Q: How does a nanobody grip a mostly helical surface where greasy side chains lie among charged and polar ones? That is the problem posed by this site on the protein adenylyltransferase MntA from Shewanella oneidensis.

The target is: MQQLNENKIIKLLRDNIPKLQLIYLFGSYSQGTQHRNSDIDIAVLAADTLDNIARWELAQKLASALDSDVDLVDLRSASTVLCQQVVTQGKQLWGTQQDDELFAVKTISMYQHLQAERQAIIDDVMANTAAKAHRGESL

The starting nanobody is: QLQLVESGGGLVQAGGSMRLSCAASGSISTYFMGWHRQAPGKQRELVAAIRYLATDYDDSVKGRFTISRDNTKNTVYLQMNSLKVEDTAVYYCARRDRYSGYWDYWGQGTQVTVSS

Predicted starting complex, target first:
Amino acid sequence: MQQLNENKIIKLLRDNIPKLQLIYLFGSYSQGTQHRNSDIDIAVLAADTLDNIARWELAQKLASALDSDVDLVDLRSASTVLCQQVVTQGKQLWGTQQDDELFAVKTISMYQHLQAERQAIIDDVMANTAAKAHRGESL
Amino acid sequence: QLQLVESGGGLVQAGGSMRLSCAASGSISTYFMGWHRQAPGKQRELVAAIRYLATDYDDSVKGRFTISRDNTKNTVYLQMNSLKVEDTAVYYCARRDRYSGYWDYWGQGTQVTVSS
């Protein structure tokens, strides 16, 4: 059976993370594309960044409780790309609508900024390559 | 087929204020709405975004710009105060569905010119 005990996930995370604001399921389990070896991808947001060792230990507790490998992501320190994936593909398991909306708006703003920066870098590289070719420099 | 029409742009002195409007031909109530701007020779950038009551702003405009919406009129606003010459740009209204990952409708843009 590929169904998750979501209430167990919520209880364990709320009991172990102070000032927890949001819990998401993402990745294959949120999309219904999981197979028997799929990790369970869980993302959390709390007021403070989670300690890396504490986060790993909590992921192990979840893995034991769920009898599956668990990847536990701290959204406060995650990459903008990963936060964007959670916002667009994730299922909210817990948290207020207000906290979810604030996280989503901030993430979309950060992702748009990242996309603009990436495009500017690409354009600069292309202009520099064209300038070298124009001056007779080998590419 | 959603249409977005911006208005309210023009010439304004530095330190002045201006309010932009974006009228939508259909419902925007569940979508992200954003104001983007593009200055000459620059990349288009998101300036402000809103969904429901949640808002976010680019650091360059925080405290000076306010995004808001009126769902009964299907309209989004950008109140711009304490305008600077570097705010000179074409301002675009755009809509994004949360789950699609991209801005799917754009307005034609309205020019804002801030003179010193």

A: It has to cover the nonpolar patches while offering partners to the polar groups it buries. All structures here are computer models, and all binding effects are predicted from them rather than measured. Numbering runs sequentially along each chain, without an antibody scheme, and every substitution is in the nanobody.

Q: Would L53G with D56Y, both in CDR2, bind better or worse than the start?

A: Far worse, by prediction. L53 only grazes target E101, but D56 lies against target V105, K106 and S109, with a salt bridge to K106 and a hydrogen bond to S109. The variant has no reliable docking, so its contacts are unknown.

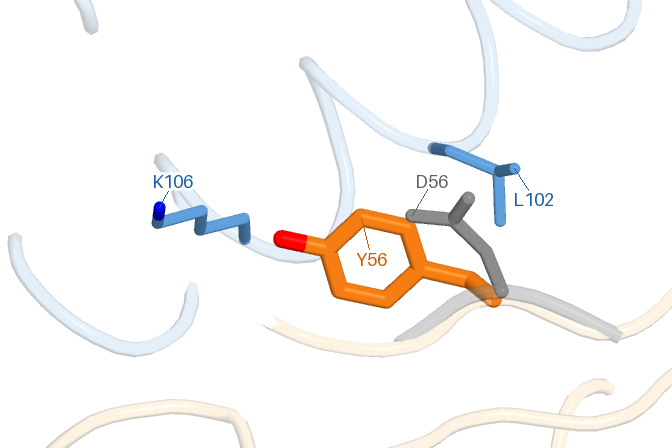
D56Y near target L102 and K106, with the old binder overlaid on the new pose, the old side chain gray, the new orange and target residues blue. Dashes in these pictures mark polar contacts in a single prediction; the text follows the consensus of the predictions, so the two can differ.

Q: What do M33S in CDR1 and L53A do to binding?

A: Predicted binding strengthens, and this design becomes the running best. Position 33 has no lasting target contact either way, and A53 gives up a glancing touch on target E101. The contacts don't explain the gain.

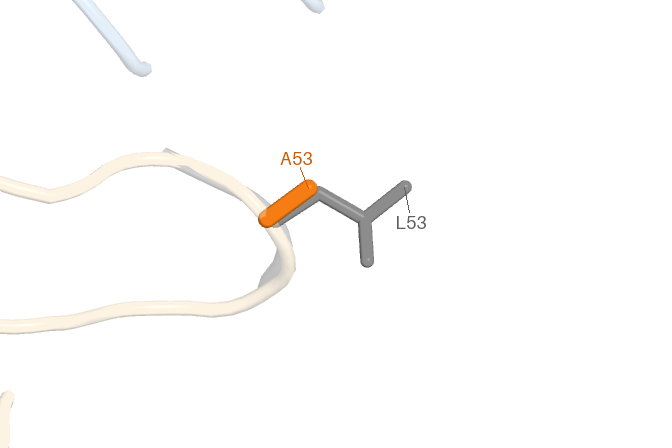
L53A, with no target residue close enough to draw.

Q: Tighter or looser after R51L and A53G in CDR2?

A: Looser in the model. L51 trades a salt bridge with target E101 for simple packing, while G53 brushes that glutamate. Lost charge pairing or a more flexible loop might contribute, but the two can't be separated here.

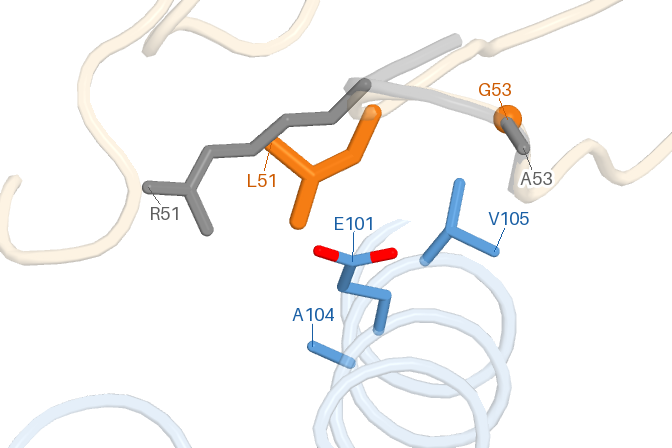
R51L and A53G beside target E101, A104 and V105.

Q: Is D56Y alone better or worse?

A: Far worse, the prediction says, with no dependable pose. This substitution alone suffices for the damage. A bulky ring probably fits poorly where the small aspartate pairs with target K106 and S109.

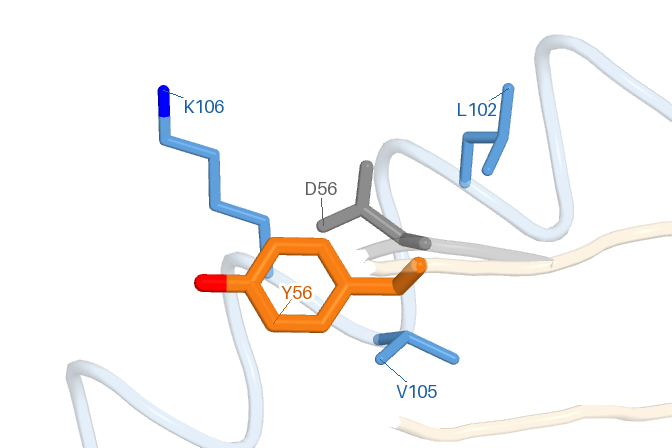
D56Y near target L102, V105 and K106, with the old binder overlaid on the new pose.

Q: What follows from F32I and S33M in CDR1, together with R51L?

A: Slightly stronger computed binding, so all three carry forward. F32 covers target A104, V105 and I108, whereas I32 keeps only I108. L51 again replaces the salt bridge to target E101 with packing, and M33 makes no steady contact. Binder R98 gains packing on target A104 and loses it on V87, while binder A54 leaves target V105. No single substitution can take the credit.

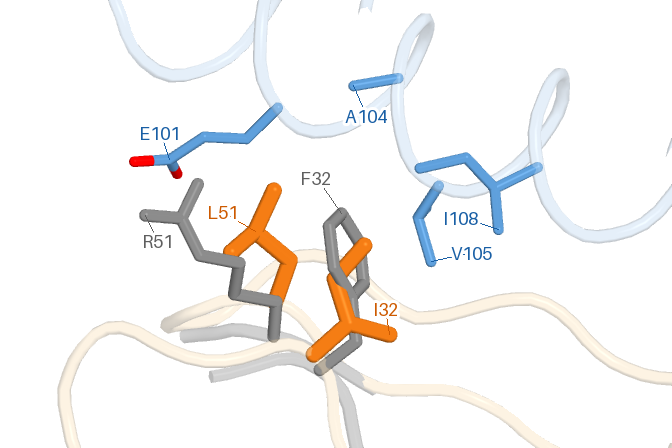
F32I and R51L with target E101, A104, V105 and I108.

Q: Does the grip tighten or loosen with D56L plus D97S and W103F in CDR3?

A: It is predicted to loosen greatly, leaving no trustworthy pose. Leucine cannot reproduce the polar bonds of D56, and phenylalanine lacks the ring NH that W103 offers target Q112. D97 has no steady contact to lose. The blame can't be divided.

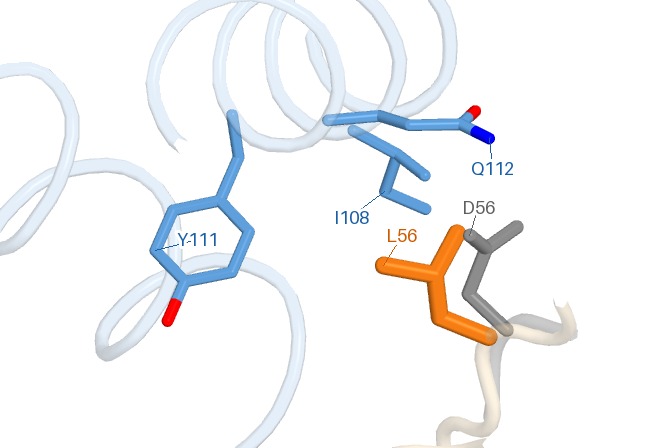
The D56L design, with the old binder overlaid on the new pose and target I108, Y111 and Q112 drawn.

Q: Would I50W and D58Q in CDR2 do better or worse than the running best?

A: Far worse, as modelled. Q58 loses the aspartate's contact with target H113. W50, despite its size, only skims target V105, as I50 does, although binder L51 now reaches that valine. These small changes hardly explain so large a drop.

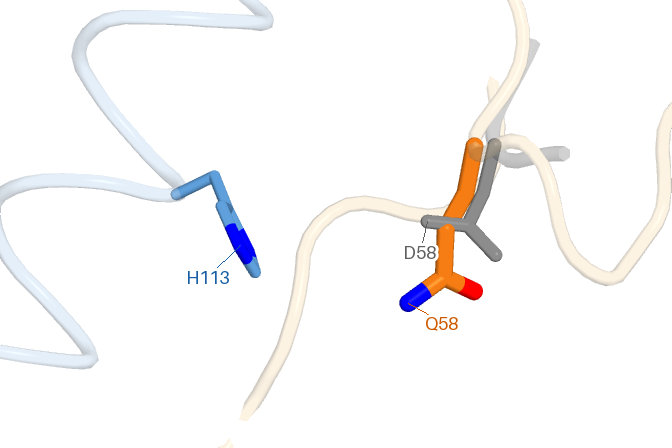
D58Q beside target H113.

Q: What is the effect of A54F in CDR2 with Y99Q in CDR3?

A: Much weaker expected binding, with no convincing placement. A54 nestles against target E101 and L102, and Y99 rests on target T88. Crowding at the first spot or losing the ring at the second could be responsible.

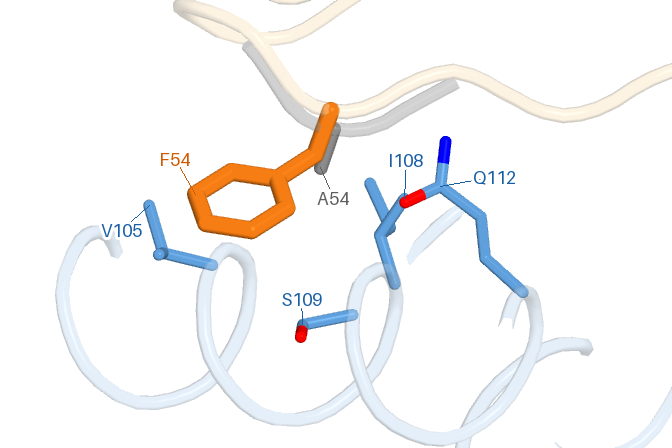
The A54F design, with the old binder overlaid on the new pose and target V105, I108, S109 and Q112 drawn.

Q: Tighter or looser with A53G and, in CDR3, R96A?

A: Slightly tighter by prediction, making this the running best. Position 53 stays without steady contact. A96 drops the arginine's packing on target I108, but binder W103 takes up that surface and binder R98 regains packing on target V87. The smaller residue may let CDR3 settle differently.

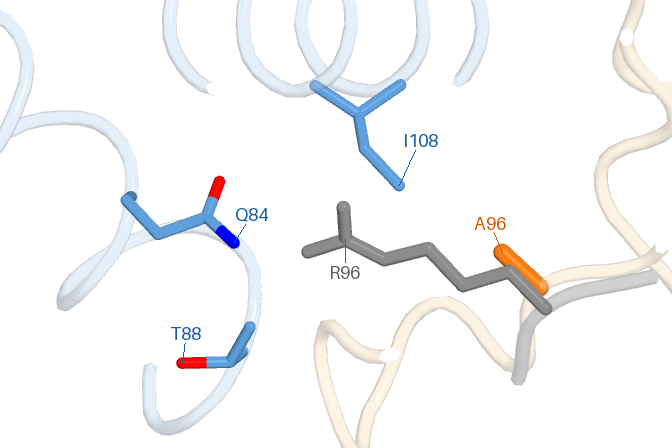
R96A with target Q84, T88 and I108.

Q: How do L51R, D56F and A96R together compare?

A: Far worse in the prediction, and the pose is uncertain. L51 packs on target E101 and A96 has no steady contact. Both arginines appear in earlier designs that dock well, so suspicion falls on F56, which cannot bond to target K106 or S109.

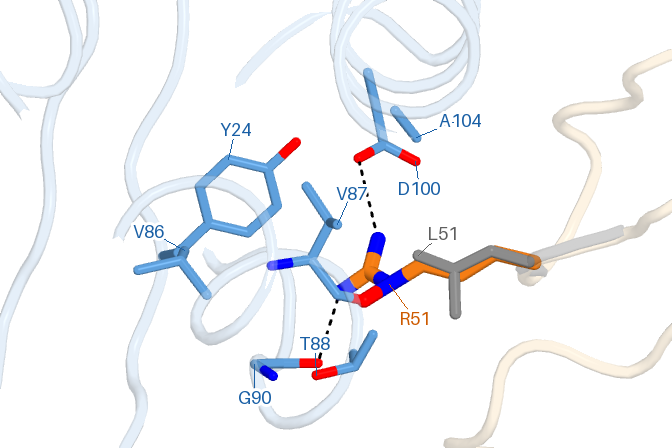
The L51R design, with the old binder overlaid on the new pose and target residues including V87, T88 and D100 drawn.

Q: What consequence do D58Y and the CDR3 substitutions R98K and W103T have?

A: Modelled binding becomes much weaker. Y58 touches target H113 without the former hydrogen bond. K98 keeps the salt bridge to target D100 but loses target A104 and the hydrogen bond to the V87 backbone. T103 still bonds to target Q112 but leaves I108. Several losses probably add up.

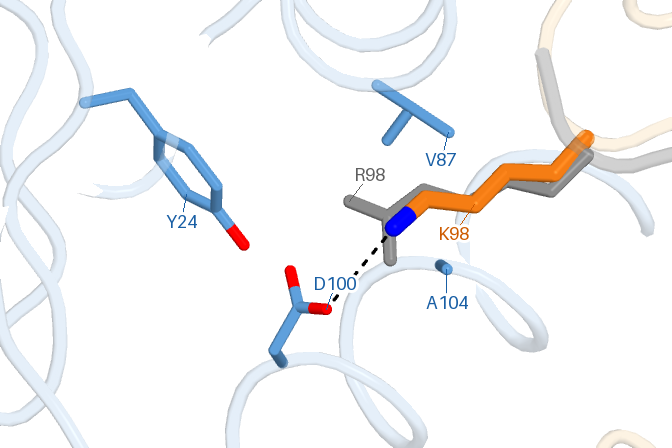
R98K among target Y24, V87, D100 and A104.

Q: Tighter or looser after I50Y and W103Y?

A: Looser, by computation. Position 50 still only grazes target V105. Y103 rests on target Q112 but lacks tryptophan's hydrogen bond there and its packing on I108. The binder's framework also loses contacts with target Q112 and D123, which may contribute.

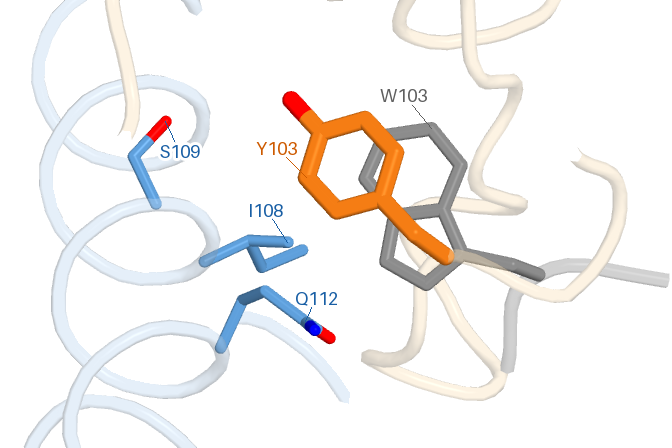
W103Y beside target I108, S109 and Q112.

Q: Is D56Y with Y102H in CDR3 better or worse than the running best?

A: Worse, as predicted. This time Y56 finds a place against target S109 and H113, hydrogen bonding to the histidine, but abandons V105 and K106. That looks like a poor exchange. Neither residue at position 102 makes steady contact.

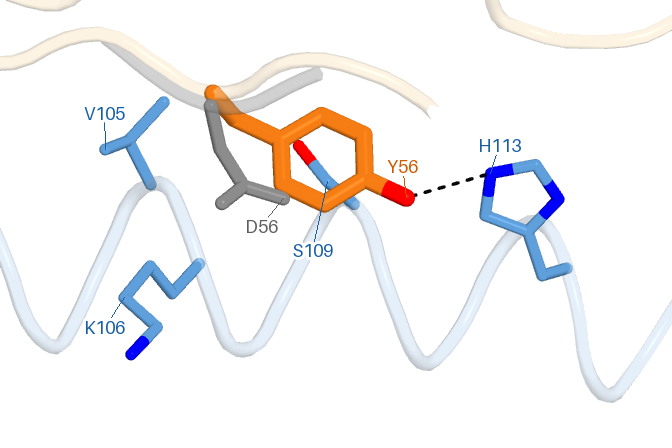
D56Y with target V105, K106, S109 and H113.

Q: What does W103F do alone?

A: Predicted binding becomes slightly stronger, and the substitution is kept. F103 gives up the hydrogen bond to target Q112 but packs against both Q112 and I108. The backbone of binder G101 gains a bond to target Q84, while binder H36 leaves target Q112. A compact nonpolar ring seems sufficient here.

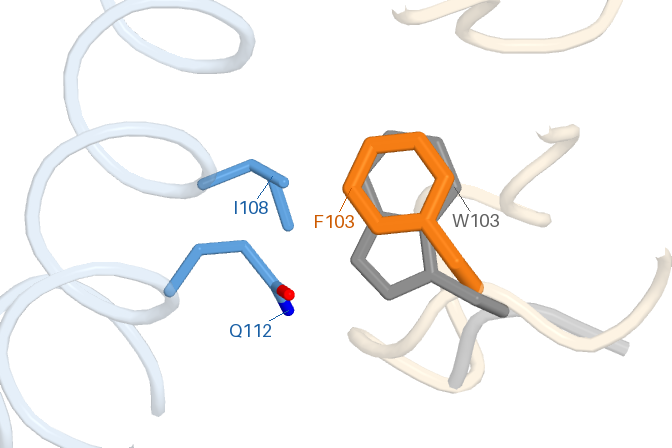
W103F beside target I108 and Q112.

Q: Tighter or looser with G53S, D56I and, in CDR3, G101I?

A: Neither, really, in the model, so the running best stands. S53 grazes target E101 as glycine does. I56 keeps the aspartate's packing without its polar bonds. I101 packs on target Q84 and Y111, and its backbone bond moves from Q84 to Q112. Binder Y102 also engages target Y111, while contacts with target V87 and T88 disappear. Gains may be offsetting losses.

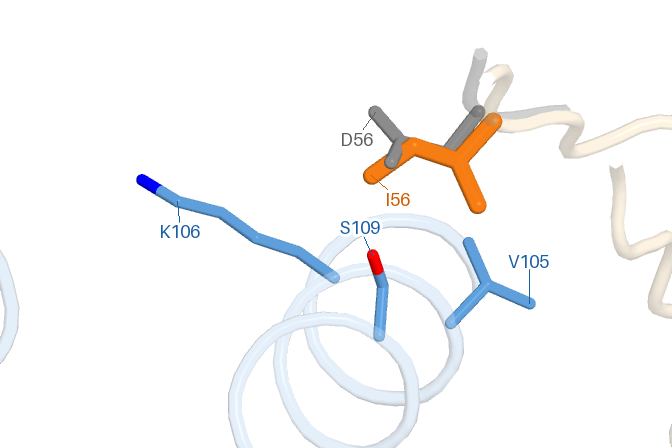
D56I with target V105, K106 and S109.

Q: Would T55Y in CDR2 with R98W bind better or worse?

A: Far worse, by prediction. Position 55 merely skims target L102 and V105 either way. W98 retains target A104 but loses V87 and the salt bridge to D100, which is the likelier cause.

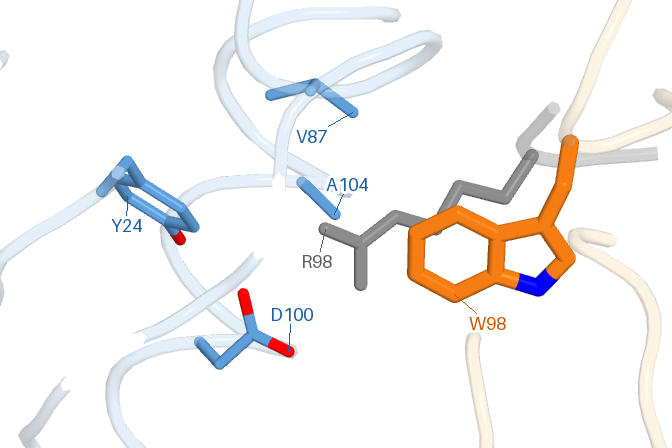
R98W among target Y24, V87, D100 and A104.

Q: What happens with I50V and R98F?

A: Computed binding becomes much weaker. V50 keeps the faint touch on target V105, while F98 holds only target A104. Again, a ring appears unable to replace arginine's charge and hydrogen bonding, though neither design tests that alone.

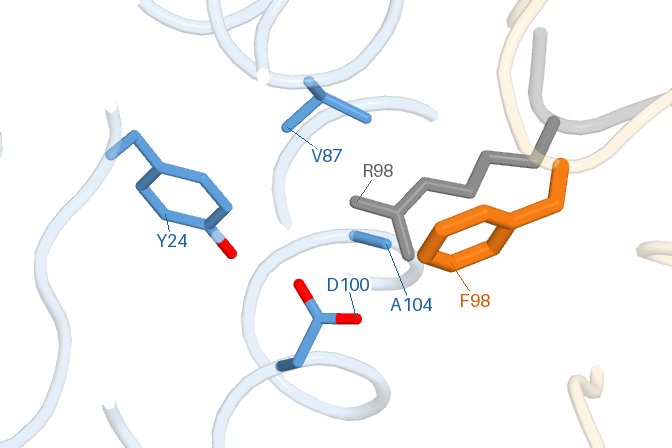
R98F among target Y24, V87, D100 and A104.

Q: Which design ranks highest overall?

A: The one carrying F32I, R51L, L53G, R96A and W103F. It is predicted to bind far better than the start, with a confidently modelled interface.

Its sequence is: QLQLVESGGGLVQAGGSMRLSCAASGSISTYIMGWHRQAPGKQRELVAAILYGATDYDDSVKGRFTISRDNTKNTVYLQMNSLKVEDTAVYYCARADRYSGYFDYWGQGTQVTVSS

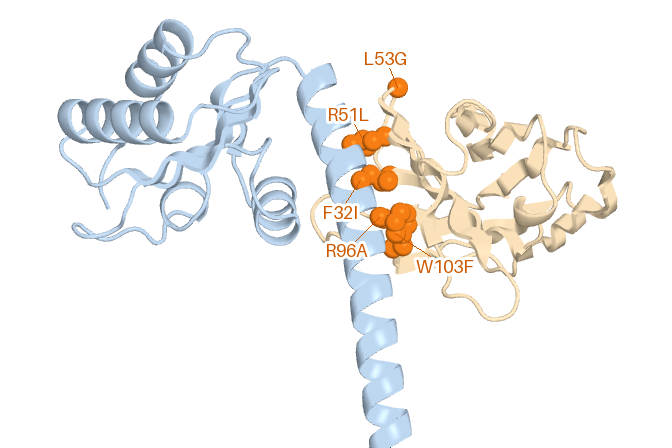
The whole final complex, with the target pale blue, the binder pale orange and side chains that differ from the start as orange spheres.

Q: What does this target want from a binder?

A: The predictions favor two charged anchors with modest nonpolar packing around them. Binder R98 pairs with target D100 and bonds to the V87 backbone, while binder D56 engages target K106 and S109. Binder I32 and F103 cover target I108, and binder L51, Y52 and a small A54 gather around target E101. Binder D58 and Y99 add contacts to target H113 and T88, respectively. The best design also has small residues at binder positions 53 and 96.

The clearest thing to avoid is an aromatic ring at 56, where only isoleucine breaks even, and only alongside other substitutions. Designs that replace R98 or D58, or put large rings at 50 or 54, are also disfavored, although that evidence comes entirely from combined substitutions.